Engineer: What is the target?

Analyst: A bacterial heme oxygenase, an enzyme that breaks down heme. The site is mostly helical, with many hydrophobic side chains and some acidic ones.

Engineer: The target sequence is: MERIEAVNKFIADERNVLLQHPLYRKISHIGDLQKFTEGHVYAVWDFMSLLKALQIKLTCVEVPWFASALPSTRYLINEIVLAEESDEYIDGRRLSHFEMYLDAMAAIGAKTDVMLQLERELRLHKPLMSAIADLPIDERIKDFLRFTFSTIEGGEAHRIASAFTFGREDLIPDMFTSLLKGIQDGAPTADLSKLIYYFQRHIELDGDEHGPLAMQMIAELGGDDELKWKEMQETAKEALQKRIALWDAIEEGLA

The starting design, a 63-residue minibinder, is: MSFLSRREREELREILEERLDRLLDNGGDDDEIIKILIIAFFFAGFSSFVFLYRRYQERKRRR

Co-folded model of the target and the binder:
């Protein structure tokens, strides 16, 4: 509890920059969503690798199988893996959320070709860091990818868990609360009051809203090891700094 | 990576769909429709977004 609060204090400035990021005020047309998704798709894609790295480190994905050391953590990870890797889609297919994201991009006319080419090259065994370096995208997007895969390659479960838990937190900008209130005012038969209250609480809280299991995982990985807690703080801050740079790159591409 | 549960995403989608249908039935303001679609994209899940976007596109083509 106290050590998780220390992480939250350490990253509070970066969270606030993301909550107030001008990017969100610039998304007002479908064309803006096209440009957003064309830059953001890489973060949707590499999230799966971050999650699978946790699965590899903290559950058993080998034969012969043995029960991994942290029961609540393996429950959490496998629940998220199932939800992210295979979920029911609108057409009855089972798709990953990445595949759904690509379908959403296609539906709005966003360009998917660069992301798909990256996948093809990697399936043909192009070295990962070379493939990232060769992408025809903003260097800050490449830096975001390099941070993710360097953290994974480092092989330290507590750093990977920190990047996942604190770095990939869903942050609700205050503008979306205003949009929901506007929708509620125009739709008297709908009741958005619980959702507006929920968003307002998440905007007002200085901590993340990951489930108690994610915080339990962090606490179990850090334990009484002050170096691991310091490393998790540093990793969380760097993850959010890379996310700010990613947001900056996308925002500069908007009108 | 939605922080809303599956149940909460479904509730949001239903609310947004009802609002979208009312706007489309009443010759609604395209700006308000786009706000609904933006909310769906960021919070209701990509399945919900594609559903609502296709519904918007199909209803818009009807004269």
């Amino acid at each position: 509890m106290e050590r998780i609060e220390a992480v939250n204090k350490f990253i509070a400035d970066e969270r606030n920059v993301l909550l107030q990021h001008p990017l969100y005020r610039k998304i007002s047309h479908i064309g803006d969503l096209q440009k957003f998704t064309e830059g953001h798709v890489y973060a949707v894609w590499d999230f799966m690798s971050l999650l699978k790295a946790l699965q590899i480190k903290l559950t058993c994905v080998e034969v012969p199988w043995f029960a991994s050391a942290l029961p609540s953590t393996r429950y959490l990870i496998n629940e998220i893996v199932l939800a992210e890797e295979s979920d029911e889609y609108i057409d009855g297919r089972r798709l990953s959320h990445f595949e759904m994201y690509l379908d959403a991009m296609a539906a709005i006319g966003a360009k998917t070709d660069v992301m798909l080419q990256l996948e093809r090259e990697l399936r043909l065994h192009k070295p990962l860091m070379s493939a990232i370096a060769d992408l025809p995208i903003d260097e800050r997007i490449k830096d975001f990818l390099r941070f993710t895969f360097s953290t994974i390659e480092g092989g330290e479960a507590h750093r990977i868990a920190s990047a996942f838990t604190f770095g990939r937190e869903d942050l609700i900008p205050d503008m979306f609360t205003s949009l929901l209130k506007g929708i509620q005012d125009g739709a008297p038969t709908a009741d958005l009051s619980k959702l507006i209250y929920y968003f307002q609480r998440h905007i007002e809280l200085d901590g993340d809203e990951h489930g108690p299991l994610a915080m339990q995982m962090i606490a179990e990985l850090g334990g009484d090891d002050e170096l691991k807690w310091k490393e998790m703080q540093e990793t969380a801050k760097e993850a959010l700094q890379k996310r700010i740079a990613l947001w900056d790159a996308i925002e500069e591409g908007l009108a | 990576m939605s922080f809303l549960s599956r149940r909460e995403r479904e509730e949001l989608r239903e609310i947004l769909e009802e609002r979208l249908d009312r706007l489309l039935d009443n010759g609604g303001d395209d700006d308000e429709i786009i706000k609904i679609l933006i909310i769906a994209f960021f919070f209701a899940g990509f399945s919900s977004f594609v559903f609502l976007y296709r519904r918007y596109q199909e209803r818009k083509r009807r004269r």

What are the comparisons based on?

Analyst: Every structure and outcome here is computed, not measured. Each variant is compared with the incumbent, the best design so far.

Engineer: What does F3M do?

Analyst: Binder Phe3 lies against target Asp170, Ile172, Tyr198, Phe199 and His202. The variant is a comparable predicted binder, so the incumbent stays. Methionine loses the aromatic neighbours but keeps Ile172 and a backbone hydrogen bond to Asp170, which may matter more than the ring.

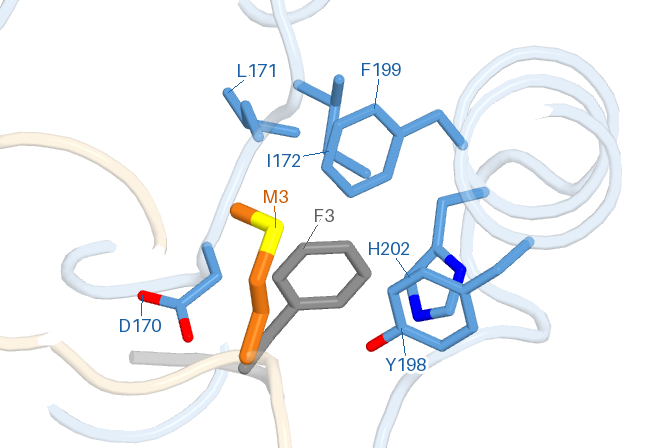
F3M near target Asp170, Ile172 and Phe199, with the old side chain gray, the new one orange and target residues blue. Throughout, dashed lines are the polar contacts of just the one model drawn; the text follows the consensus of the predictions, so the two can differ.

Engineer: And R9F+K35D+F42Y?

Analyst: Binder Arg9 grazes target Asp87, Lys35 rests on Leu179, and Phe42 sits among Tyr24, Ile27, Leu33, Phe36 and Phe176. This is a far poorer predicted binder, with no reliable placement on the target. A hydroxyl or carboxylate may be costly in such greasy surroundings, but no substitution can be singled out.

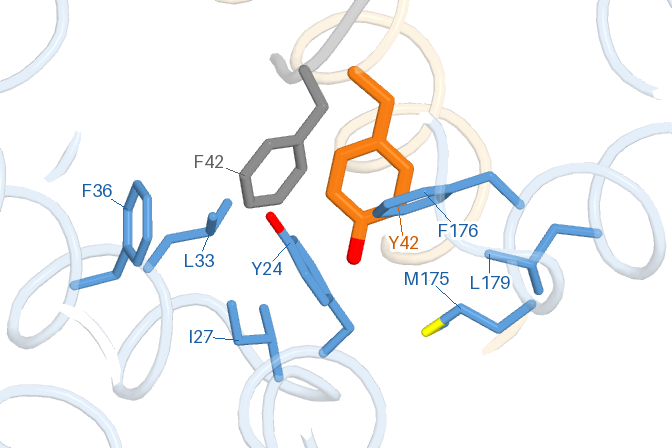
F42Y, overlaid on the earlier pose, among target Tyr24, Ile27, Phe36 and Phe176.

Engineer: What about R19K?

Analyst: Binder Arg19 touches target Ile183, Gly186 and Ala187, hydrogen-bonding to the Gly186 backbone. Predicted binding is essentially unchanged, and Arg19 stays. Lysine still meets Ile183 and Gly186, while binder Arg22 leaves target Thr189 to take over the backbone bond, which may compensate.

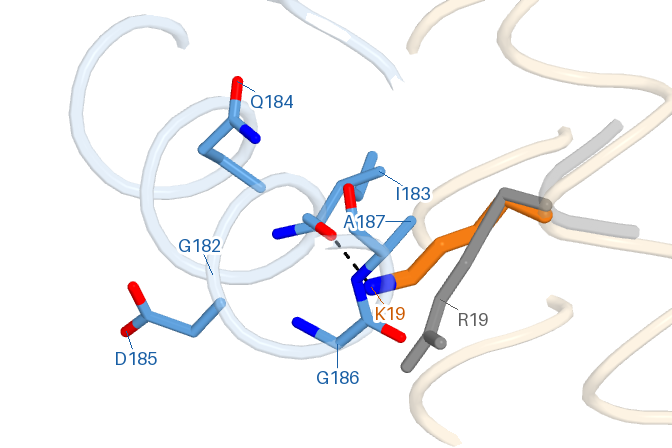
R19K beside target Ile183, Gly186 and Ala187.

Engineer: How does F41N fare?

Analyst: Binder Phe41 nestles against target Leu33, Phe36, Thr37 and Tyr101. The substitution gives a much poorer predicted binder, whose position is uncertain. A small polar amide probably cannot replace the ring in this largely hydrophobic pocket.

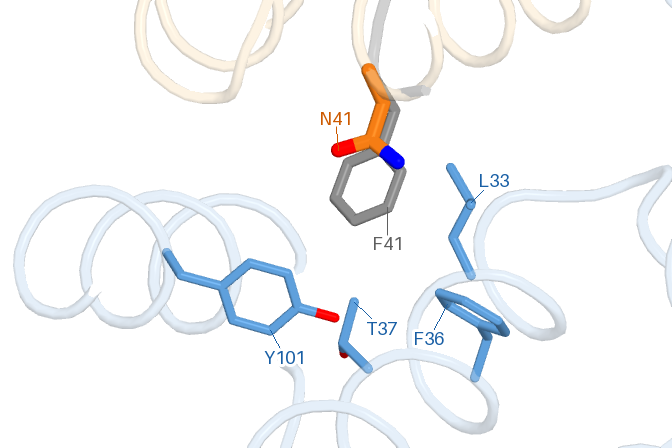
F41N, overlaid on the earlier pose, with target Leu33, Phe36, Thr37 and Tyr101.

Engineer: What happens with E8A?

Analyst: Binder Glu8, in the first helix, only brushes target Tyr198. The variant is a better predicted binder and becomes the incumbent. Alanine just skims target His202, but the pose shifts: binder Leu12 gains Phe199 and Ile38 gains Leu179, while Ile15 loses Leu192. Removing a negative charge near acidic target residues may let the binder settle more favorably.

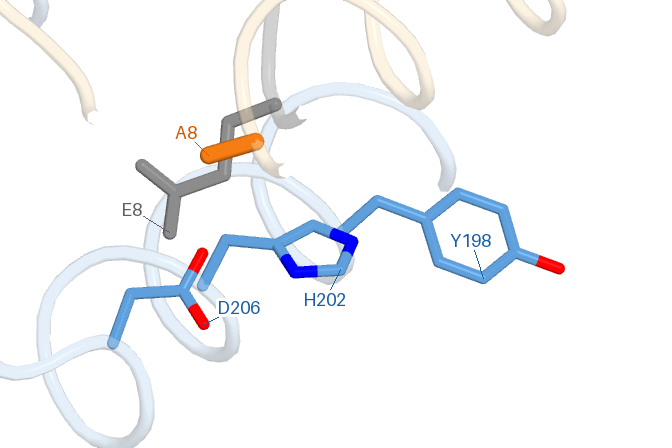
E8A near target Tyr198, His202 and Asp206.

Engineer: And L16E?

Analyst: Binder Leu16 leans on target Leu195. With glutamate, the design is a far poorer predicted binder and has no dependable pose. Replacing a leucine-to-leucine contact with a charge likely carries a heavy cost in lost hydration.

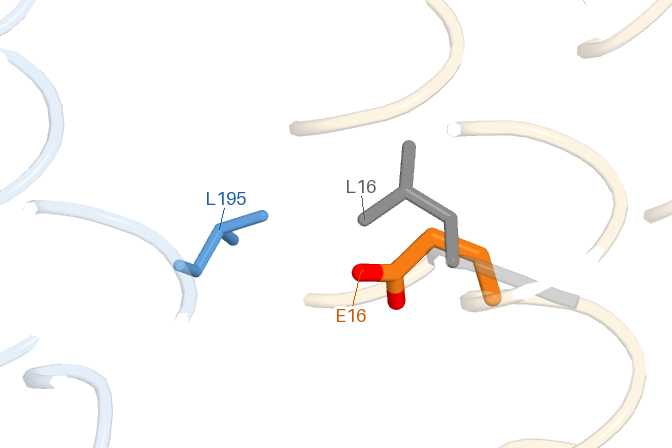
L16E beside target Leu195.

Engineer: What does S2I do?

Analyst: Binder Ser2, in the opening loop, lightly touches target Glu84 and Asp170. The result is a much poorer predicted binder that cannot be placed reliably. Such light contacts do not explain the drop, though isoleucine's branching close to the backbone might constrain the loop.

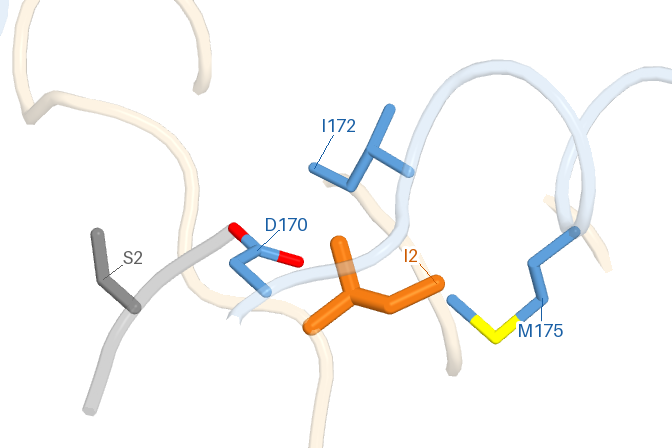
S2I, overlaid on the earlier pose, near target Asp170, Ile172 and Met175.

Engineer: How about I38M?

Analyst: Binder Ile38, in the second helix, contacts target Ile27, Ser28, His29, Leu179 and Ile183. The variant is a poorer predicted binder. Methionine retains only Ile27 and Ile183, and binder Phe42 loses Ile27. The flexible chain seems to give up packing without adding a compensating interaction.

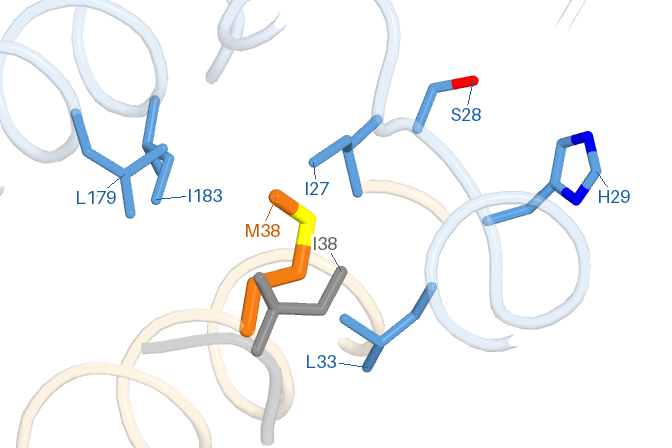
I38M among target Ile27, Ser28, His29, Leu179 and Ile183.

Engineer: What comes of R6W+R7M+F43Y?

Analyst: Binder Arg6 forms a salt bridge with target Asp87, Arg7 has no lasting partner, and Phe43 lies against Ile172, Phe176, Leu179 and Phe199. Together they make a far poorer predicted binder, with its placement unresolved. Losing the salt bridge or burying a hydroxyl could each hurt, but the effects cannot be separated.

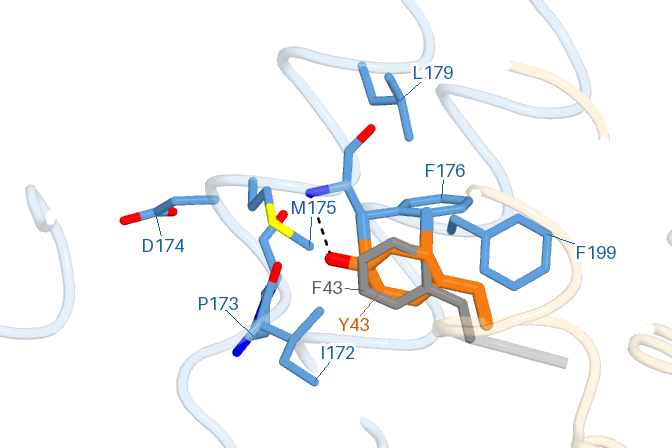
F43Y near target Ile172, Phe176, Leu179 and Phe199.

Engineer: And I34F?

Analyst: Binder Ile34 rests on target His29 and Ile30. This one is a better predicted binder and takes over as incumbent, carrying E8A along. Phenylalanine also reaches Ile27 and Ser28, so its broad ring plausibly covers this loop more fully. The pose shifts too, bringing binder Leu4 onto target Leu195 and Leu205, so the gain may not be wholly local.

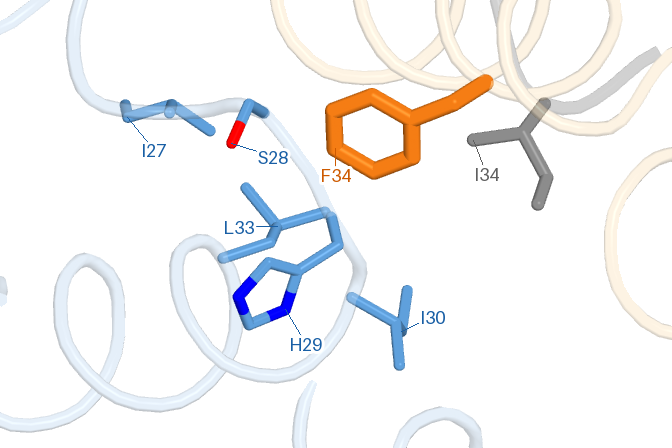
I34F against target Ile27, Ser28, His29 and Ile30.

Engineer: What does F46S do?

Analyst: Binder Phe46, in the third helix, touches target Met100 and Tyr101. Serine makes it a poorer predicted binder. Only Met100 stays in reach, and binder Phe49 loses target Ala104. Removing the ring probably leaves this patch less well filled.

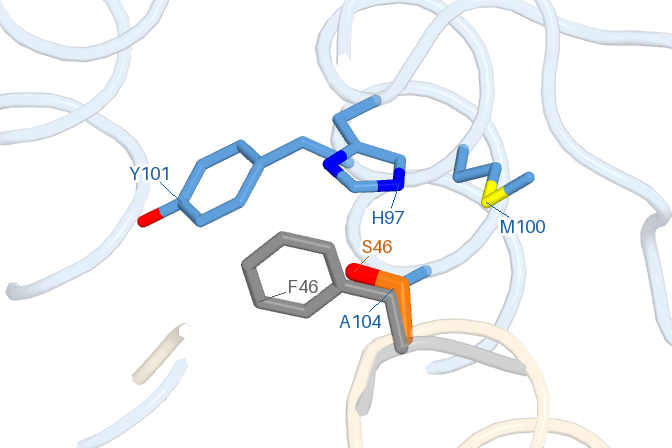
F46S near target Met100, Tyr101 and Ala104.

Engineer: How does S2F+A8L+Y53F compare?

Analyst: Binder Ser2 grazes target Asp170 and Glu204, Ala8 meets Leu205, and Tyr53 lies on Ile30, Ala107 and Ile108. The combination is a poorer predicted binder. Leu8 and Phe53 keep those partners, and Phe2 settles against Asp170, Leu171 and Ile172, so bulk at position 2 need not prevent docking. Binder Phe3, however, loses Tyr198, Phe199 and Ile203. The loop may be displaced, though the cause is not isolated.

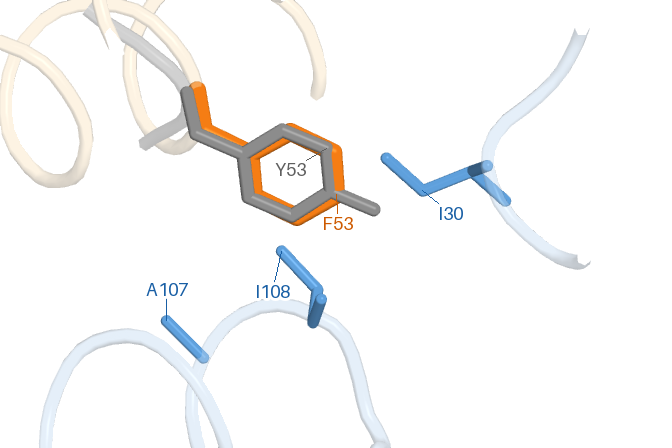
Y53F against target Ile30, Ala107 and Ile108.

Engineer: What about R7K+I38K+F46S?

Analyst: Binder Arg7 has no persistent contact, Ile38 now touches target Leu33, and Phe46 meets Met100 and Tyr101. The variant is a better predicted binder, and all three substitutions enter the incumbent. Lys7 brushes target Asp206, and Ser46 keeps only Met100. Lys38 lies along Ile27 and Phe176 and hydrogen-bonds to the backbone of Tyr24 and Ile27, something methionine's side chain cannot do. Since F46S alone hurts, the lysines probably supply the gain. Lys38 is the likelier source, but neither is tested alone.

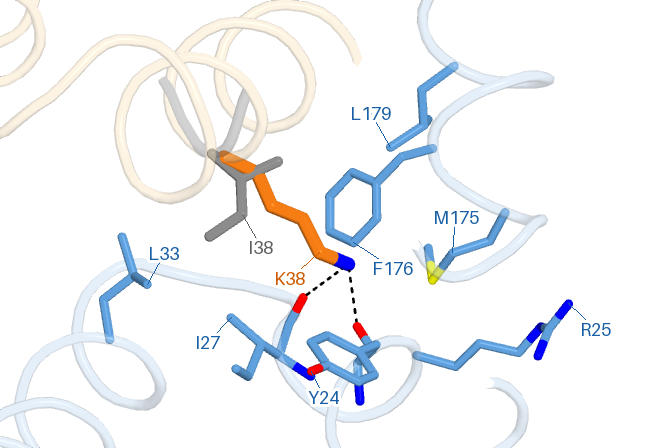
I38K among target Tyr24, Ile27 and Phe176.

Engineer: And K35Q?

Analyst: Binder Lys35 rests on target Leu179. The variant is an equivalent predicted binder, so lysine stays. Glutamine keeps that contact, suggesting that it relies on the chain's carbon atoms and needs no positive charge.

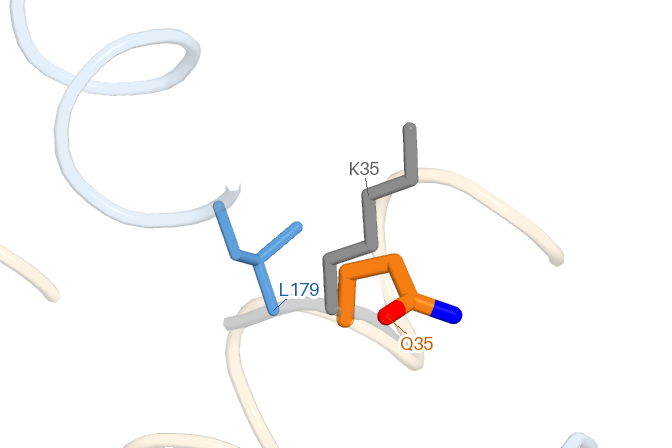
K35Q beside target Leu179.

Engineer: What does F34L do?

Analyst: Binder Phe34 spans target Ile27, Ser28, His29 and Ile30. Leucine yields a far poorer predicted binder with no trustworthy pose. It may cover the loop less well, but isoleucine docks here in earlier designs, so size alone cannot explain this. Shape or the intervening substitutions may matter.

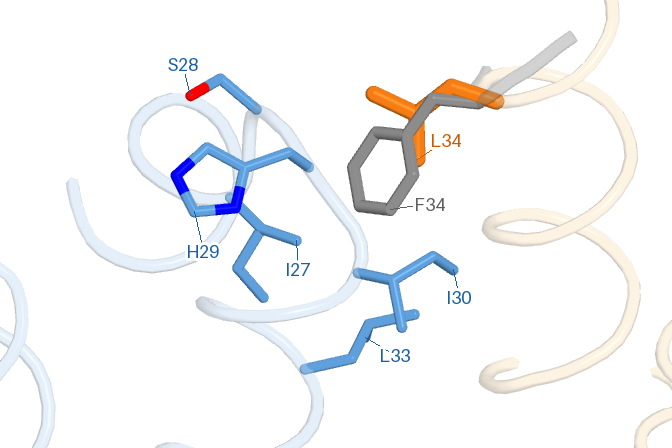
F34L near target Ile27, Ser28, His29 and Ile30.

Engineer: Which design is best overall?

Analyst: The one carrying R7K+E8A+I34F+I38K+F46S, a far better predicted binder than the start, with a confidently modelled interface. Its sequence is: MSFLSRKAREELREILEERLDRLLDNGGDDDEIFKILKIAFFFAGSSSFVFLYRRYQERKRRR

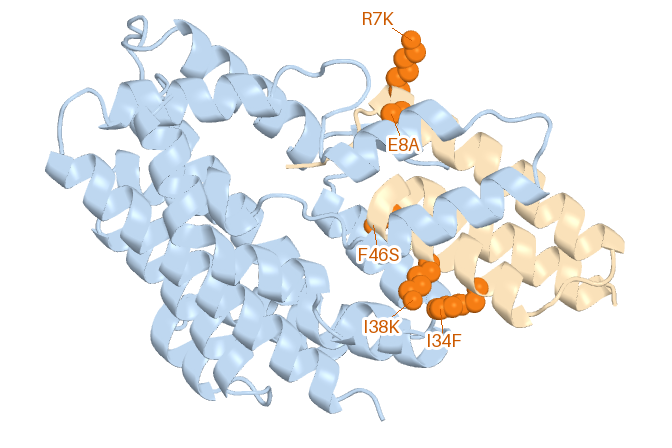
The final complex, with the target pale blue, the binder pale orange and side chains that differ from the start as orange spheres.

Engineer: So what does this target want from a binder?

Analyst: The predictions favor an aromatic second helix: binder Phe34 over the target loop around Ser28, and Phe41 against Leu33, Phe36 and Tyr101. Phe42 and Phe43 flank target Phe176, though neither is tested alone. The first helix appears to suit leucine at 16 and a small, neutral residue at 8, while the third lays Phe49, Val50 and Tyr53 over the target helix bearing Ala104 and Ile108.

The favored design adds polar anchors, with Lys38 bonding to target backbone, Arg6 pairing with Asp87 and Glu88, and Arg54 with Asp103. Positions 3, 19 and 35 tolerate similar side chains. The predictions argue against asparagine at 41, glutamate at 16, isoleucine at 2, leucine at 34, methionine at 38, and serine at 46 on its own.